# Side-chain replacements in a minibinder against an H-NS-like protein

The target was the DNA-binding protein H-NS-like C-terminal domain-containing protein from Pseudomonadota.

Target sequence: MLSVDQLTALKADVEKTIEHKKQQSTVIDQIKAMALENGIPLESVLQELGSVRKSSGAKAKSAAQYYNPADPSQTWTGKGRKPKWIEEALEAGKALEDFRISA

Starting binder sequence: PSQEVIDFLRMVARETGSEYARNRAENLLAMIAAMPYMSPRMRARVNRDILEFLQYLQRMVRRVLRRRFHQ

This is the structural model for those sequences.
């Protein structure tokens, strides 16, 4: 049995989640609409982002194809230097495919 | 996040000429794949980060389009 206070908190959480999902979809639609309205393929616009001032000063994390199930913030792109958690797992006899992000 | 969001981020990672945007999109895709193992608080953070990145892309796309029309 949920109290009025618990129902109010649940309603707020649900409303925030719905709002975030709507905003994500809305922004995607707006980006696509901007390209369409100007008659330019979105792919072409995305390629031109490289000519806008690079934001390389931001500390972007490496895009990842592998993640540590024990600590999902530990990820690896599959290229460059192997992280210690990858090296340790391989030495322990685990296959790299055990950590591959299935998608 | 919906499949629409996932498909969009994958397209961005494939097509963008911006190293920052590519790296960010790929990182978000990795975090999305890990979301089933995350706490509700961590999942909410990932959803917020996705939205912030999409809004960043919206601003950059707008800037590129304005530059094209000012040649």
């Amino acid at each position: 049995m949920l109290s009025v206070d618990q129902l109010t908190a649940l309603k707020a959480d649900v409303e925030k989640t719905i709002e975030h999902k709507k905003q994500q979809s809305t922004v995607i639609d707006q980006i696509k609409a901007m390209a369409l309205e100007n008659g330019i393929p979105l792919e072409s616009v995305l390629q031109e982002l490289g000519s806008v001032r690079k934001s390389s000063g931001a500390k972007a994390k490496s895009a990842a194809q592998y993640y540590n199930p024990a600590d999902p913030s530990q990820t690896w792109t599959g290229k460059g230097r192997k992280p210690k958690w990858i090296e340790e797992a391989l030495e322990a006899g685990k296959a790299l495919e055990d950590f591959r992000i299935s998608a | 996040p919906s499949q629409e969001v996932i498909d969009f981020l994958r397209m961005v990672a494939r097509e963008t000429g911006s190293e920052y945007a590519r790296n960010r999109a790929e990182n978000l895709l990795a975090m999305i794949a890990a979301m089933p193992y995350m706490s509700p608080r961590m999942r909410a953070r990932v959803n917020r980060d996705i939205l912030e990145f999409l809004q960043y892309l919206q601003r950059m796309v707008r800037r590129v389009l304005r530059r094209r029309f000012h040649q």

All structures and outcomes below were computed, and none was confirmed by experiment.

## 1. N23D

The starting design was the first template, the running best on which each variant was built. N23D replaced a helix 2 residue that only grazed target A60, K61 and A63. Computed binding was essentially unchanged, and the template was kept. The aspartate made no steady contact, suggesting a peripheral position.

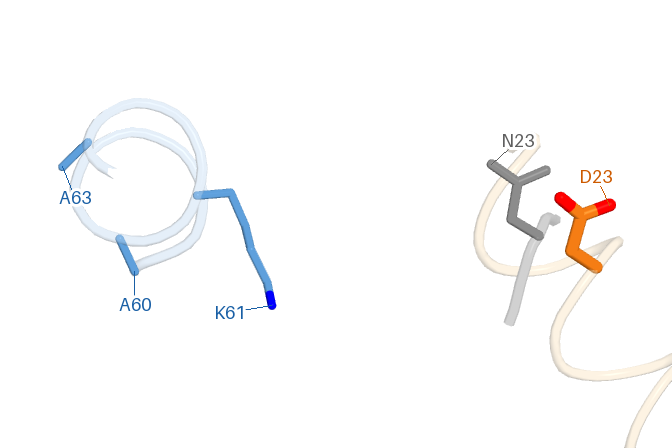
Binder N23D near target A60, K61 and A63, with the old side chain gray, the new one orange and target residues blue. In every panel, a dashed line is a polar contact in that particular model; the text counts only contacts that most of the models share.

## 2. E15Y, N47D and V64L

Binder E15, in helix 1, lay against target E43. In binder helix 3, N47 hydrogen-bonded to target Q24, and V64 touched target V45, E48, L49 and V52. The variant finished level in the prediction and was not adopted. The tyrosine reached target L46, but the aspartate kept only its backbone bond to Q24 and the leucine lost L49, so gains and losses may have cancelled.

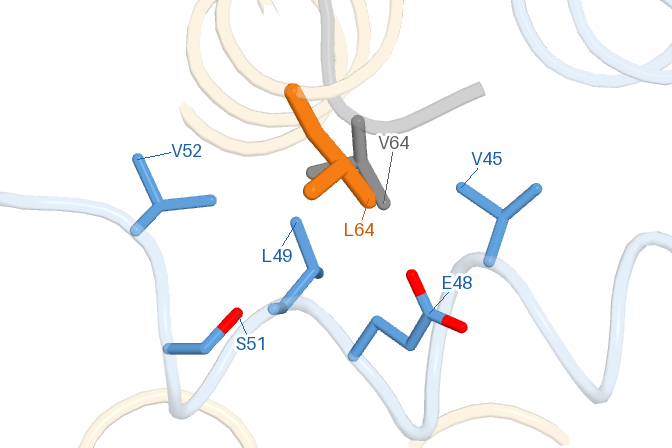
Binder V64L beside target V45, E48, L49 and V52.

## 3. G17S, N47D and M60R

Binder G17, in the loop after helix 1, shared a backbone hydrogen bond with target L46. Binder N47 bonded to target Q24, and M60, also in helix 3, brushed target L49 and V52. Predicted binding hardly moved, so the template stood. The serine added bonds to the target backbone at Q47 and G50, the aspartate formed a salt bridge with target K21, and the arginine bonded to the backbone of target L49. Packing lost elsewhere may have offset these polar gains.

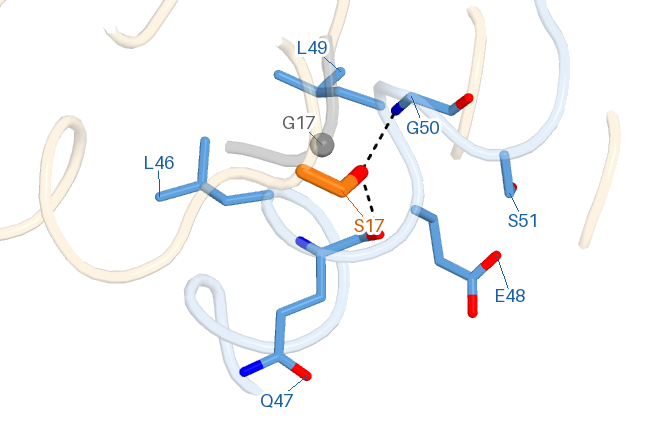
Binder G17S beside target L46 through S51.

## 4. G17S

Here only the loop glycine bonded to target L46 was replaced. The modelled interface neither improved nor deteriorated appreciably, and the template remained. Serine preserved that bond and again engaged target Q47 and G50, so it fitted but apparently added little.

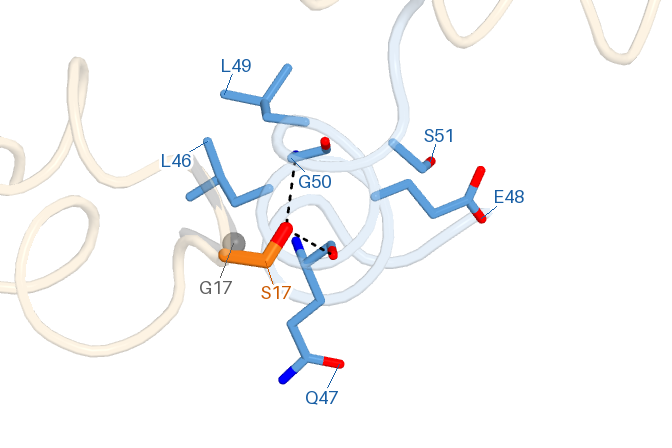
Binder G17S near target L46, Q47 and G50, with the old binder overlaid on the new pose.

## 5. P1M, G17S, A44L and R48Q

The binder's terminal P1 grazed target Q24, and its G17 bonded to target L46. Its helix 3 residues A44 and R48 had no steady partners. This variant was predicted to bind better and became the template.

In a shifted pose, the leucine rested on target K16 and H20, and the glutamine on H20. The serine added bonds to the target backbone at Q47, L49 and G50, while the methionine only brushed target K21. Extended packing along helix 3 is a plausible cause, although no single replacement can be credited.

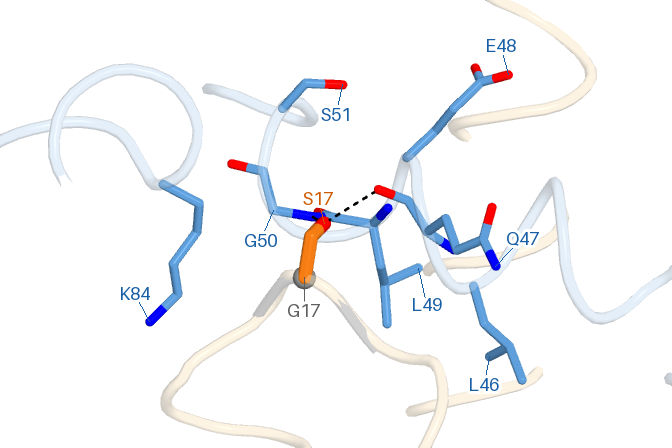
Binder G17S near target L46 through S51, with the old binder overlaid on the new pose.

## 6. F8G, T16I and Q55M

Binder F8, in helix 1, nestled among target I28, I31, K32 and L42. Binder loop residue T16 bonded to the backbone of target L46, and Q55, in helix 3, skimmed target V27. Computed binding went down, and the variant was dropped. The pose moved, glycine lost the ring's contacts, isoleucine touched target L46 and L49 without the hydrogen bond, and methionine stayed marginal. Losing either the aromatic ring or the threonine hydroxyl could explain the decline.

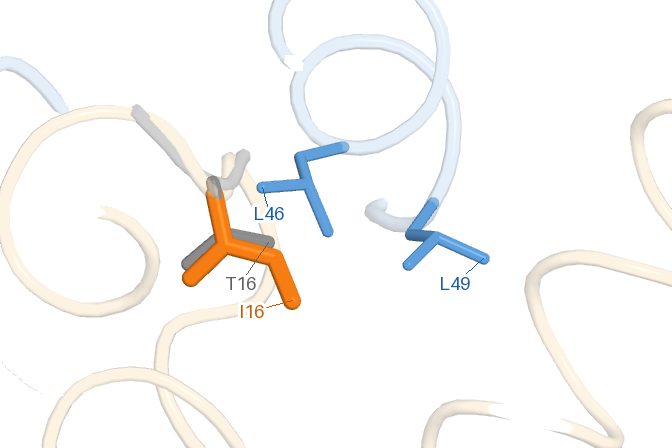
Binder T16I near target L46 and L49, with the old binder overlaid on the new pose.

## 7. E19D, N23D and V61L

Binder E19 and N23, in helix 2, lacked steady contacts, whereas V61, in helix 3, touched target M34 and V45. The modelled interface improved, and all three replacements were carried forward. Neither aspartate engaged the target, but the pose shifted and the leucine settled against target V45, L46 and L49. Its longer side chain probably suited this hydrophobic patch, though it was not tested alone.

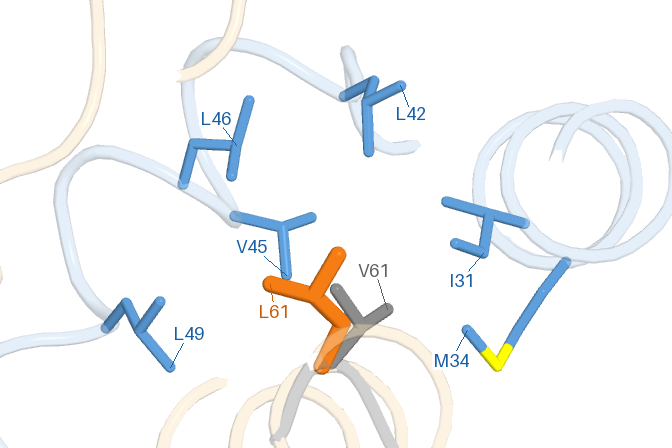
Binder V61L near target M34, V45, L46 and L49, with the old binder overlaid on the new pose.

## 8. S17P, L44E and Q58K

Binder S17 bonded to the target backbone at L46, Q47, L49 and G50. Binder L44 rested on target K16 and H20, while Q58, in helix 3, touched target V27 and I31 and bonded to Q30. The variant came out far behind in the prediction and was discarded.

Proline, which has no amide hydrogen or hydroxyl, lost all of the serine's hydrogen bonds as the pose shifted. That loss may have outweighed the glutamate's salt bridge with target K16 and the lysine's added packing against target Q30 and M34.

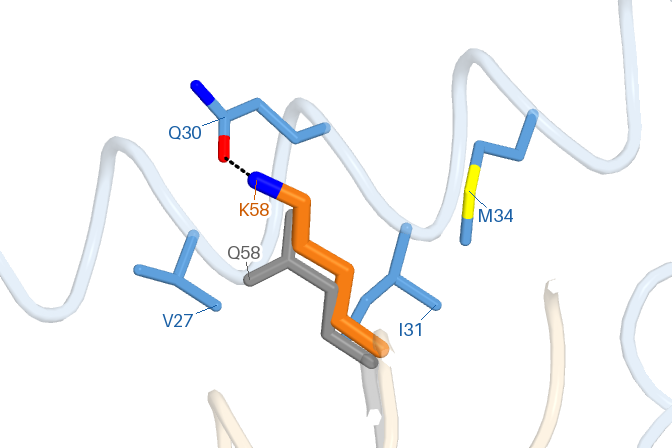
Binder Q58K beside target V27, Q30, I31 and M34.

## 9. R41W, D49K, V64M and F69Y

All four positions lay in binder helix 3. R41 and D49 had no steady partners, V64 touched target V45, E48, L49 and V52, and F69 covered target I40, S44, V45 and E48. The set was predicted to destabilize the complex greatly and was not kept. Tryptophan and lysine found no partners, methionine lost target L49, and tyrosine retained only target I40. Poorer packing near the helix end may have been responsible.

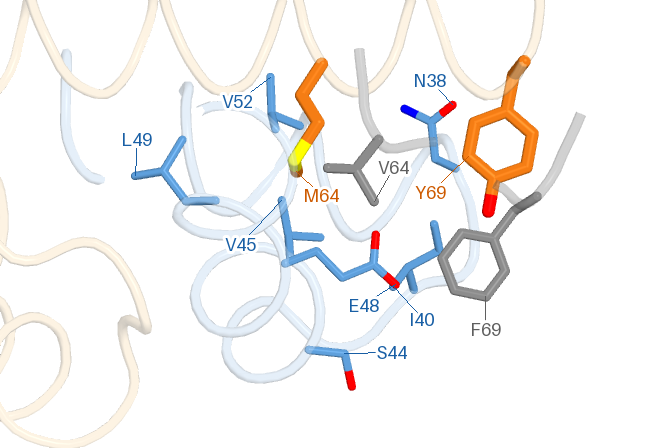
Binder V64M and F69Y among target I40, S44, V45, E48, L49 and V52.

## 10. S17I

This replacement removed the loop serine bonded to the target backbone at L46, Q47, L49 and G50. The variant was predicted to bind worse, leaving the template in place. Isoleucine lay against target G50 and S51 but made none of those bonds. A bulky, branched residue probably kept the loop from seating against the target backbone.

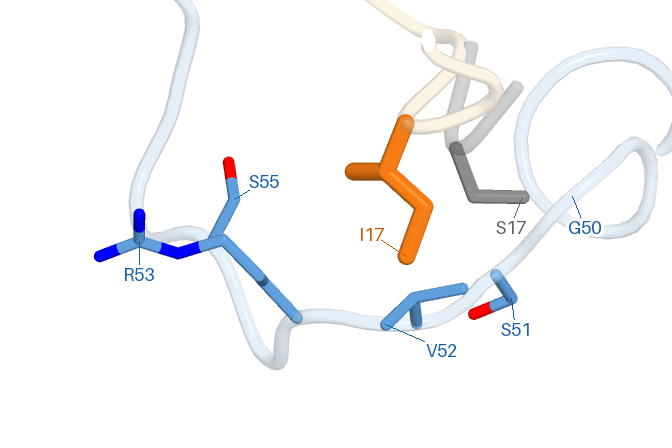
Binder S17I near target G50 and S51, with the old binder overlaid on the new pose.

## 11. N47Q

Binder N47, which bonded to target Q24 through both backbone and side chain, was lengthened to glutamine. Computed binding held steady, and the template was retained. Glutamine kept those bonds and reached target H20 and K21. However, the pose shifted and binder V5 left target I28, perhaps cancelling the gain.

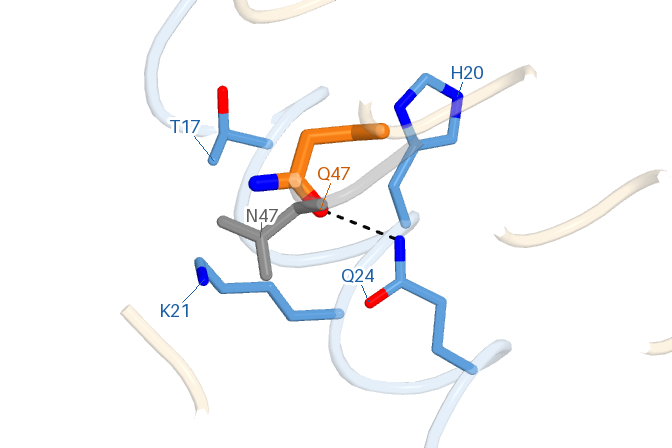
Binder N47Q beside target T17, H20, K21 and Q24.

## 12. S17A, Y20R and R41P

Binder S17 held the target backbone around L46 to G50. Binder Y20, in helix 2, grazed target K59, and binder R41 had no steady contact. The modelled interface deteriorated, and the variant was set aside. In the altered pose, alanine made a backbone bond with target L49 instead of L46, while arginine and proline had no steady partners. The rearranged loop may have compensated only partly for the serine's bonds, though the other replacements could also have contributed.

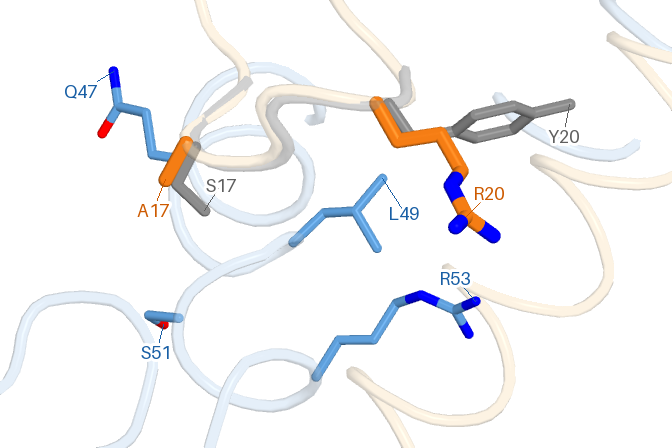
Binder S17A and Y20R near target Q47, L49, S51 and R53, with the old binder overlaid on the new pose.

## 13. M42D

Binder M42, early in helix 3, made no steady contact. Replacing it with aspartate left predicted binding about the same, and the template stayed. The aspartate met target P69 and P72, apparently to little effect.

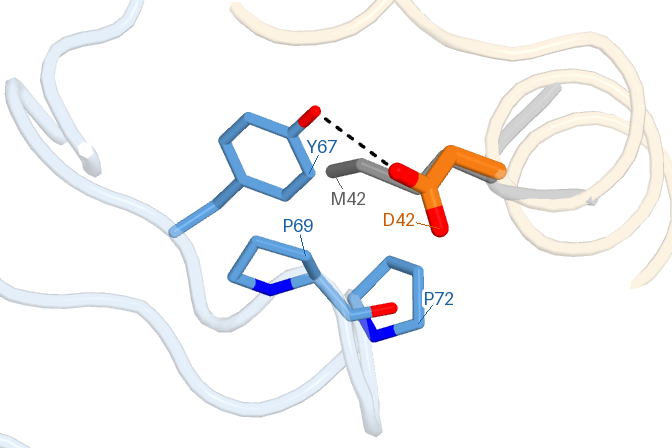
Binder M42D near target Y67, P69 and P72, with the old binder overlaid on the new pose.

## 14. M1P, D23N and L61V

These replacements restored three starting residues. Binder M1 brushed target K21 and Q24, binder D23 had no steady partner, and binder L61 sat against target V45, L46 and L49. Computed binding went down sharply, so the reversions were rejected.

The pose shifted, and valine met target I31, M34, L42 and V45 but not L46 or L49. Contacts at the other two positions were unchanged, and N23D had earlier been neutral. This points to the leucine's importance without isolating it.

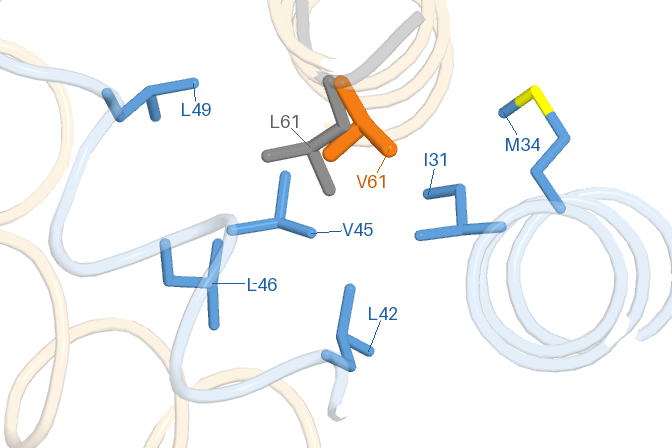
Binder L61V among target I31, M34, L42, V45, L46 and L49.

## 15. F8Y, E15V, S17Y and L44Q

Binder F8 touched target I28 and I31, and binder E15 touched target E43 and L46 and bonded to Q47. Binder S17 held the target backbone, and L44 lay on target K16 and H20. The variant was predicted to bind much worse and was not adopted.

In a shifted pose, binder Y8 added target L42 and L46, and binder Q44 bonded to target D13, T17 and H20. However, binder V15 and Y17 made none of their predecessors' hydrogen bonds, a loss that likely exceeded those gains.

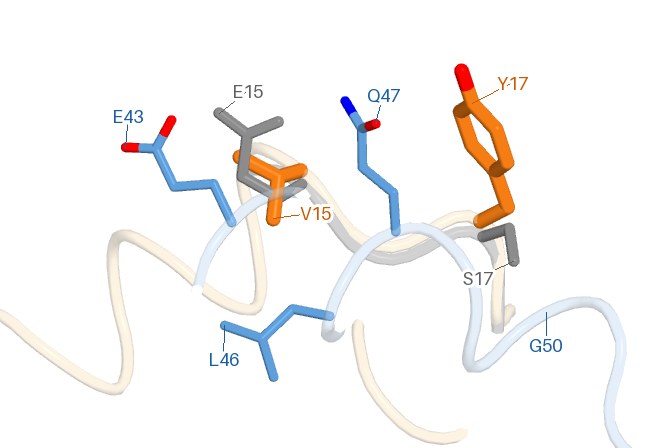
Binder S17Y and E15V near target E43, L46, Q47 and G50, with the old binder overlaid on the new pose.

## 16. E4K

Binder E4, in helix 1, bonded to target S25 and touched I28, with its negative charge close to target D29. The lysine variant came out ahead in the prediction and became the template. It preserved those contacts and formed a salt bridge with target D29, most likely turning repulsion into attraction.

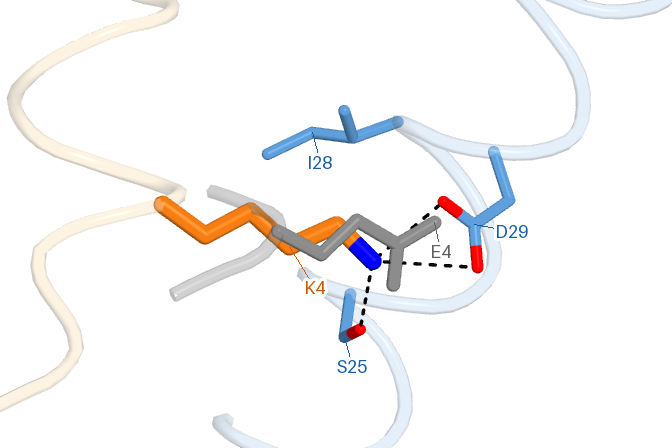
Binder E4K beside target S25, I28 and D29.

## Final design and target preferences

Variant 16 was the best overall and was predicted to bind far better than the start, with a confidently modelled interface. It carried P1M, E4K, G17S, E19D, N23D, A44L, R48Q and V61L.

Final binder sequence: MSQKVIDFLRMVARETSSDYARDRAENLLAMIAAMPYMSPRMRLRVNQDILEFLQYLQRMLRRVLRRRFHQ

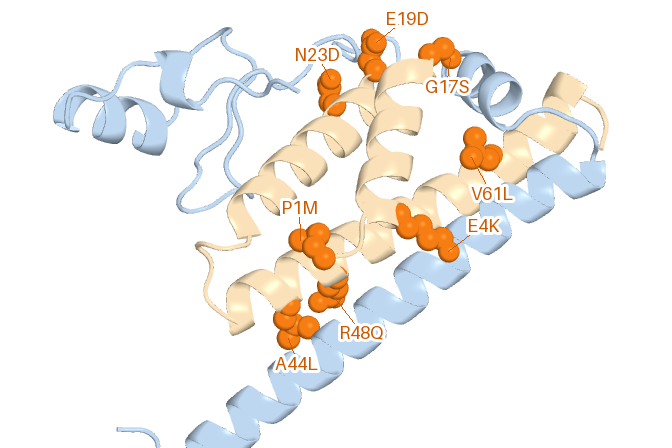
The final complex, with the target pale blue, the binder pale orange and side chains that differ from the start as orange spheres.

The predictions favored a hydrophobic face built from binder helices 1 and 3. Binder V5, F8 and L54 covered the target patch around V27, I28 and I31. Binder M11, V12, L61, V64, L65 and F69 covered the target stretch from I40 to V52. Leucine appeared preferable at binder position 61, and at 44 near target K16, although both arrived with other replacements.

Around this face, the models favored a positive side chain at binder position 4, opposite target D29, the only gain traced to a single replacement. Polar binder residues N47, Q58 and R68 remained paired with target Q24, Q30 and E48, respectively. Binder position 17 was best served by serine or glycine, which kept the backbone bond to target L46.

The predictions argued against an acidic residue facing target D29 and against isoleucine at binder position 17. Proline, alanine and tyrosine there, glycine at 8, and methionine at 64 with tyrosine at 69 also appeared unfavorable, but only in combined variants.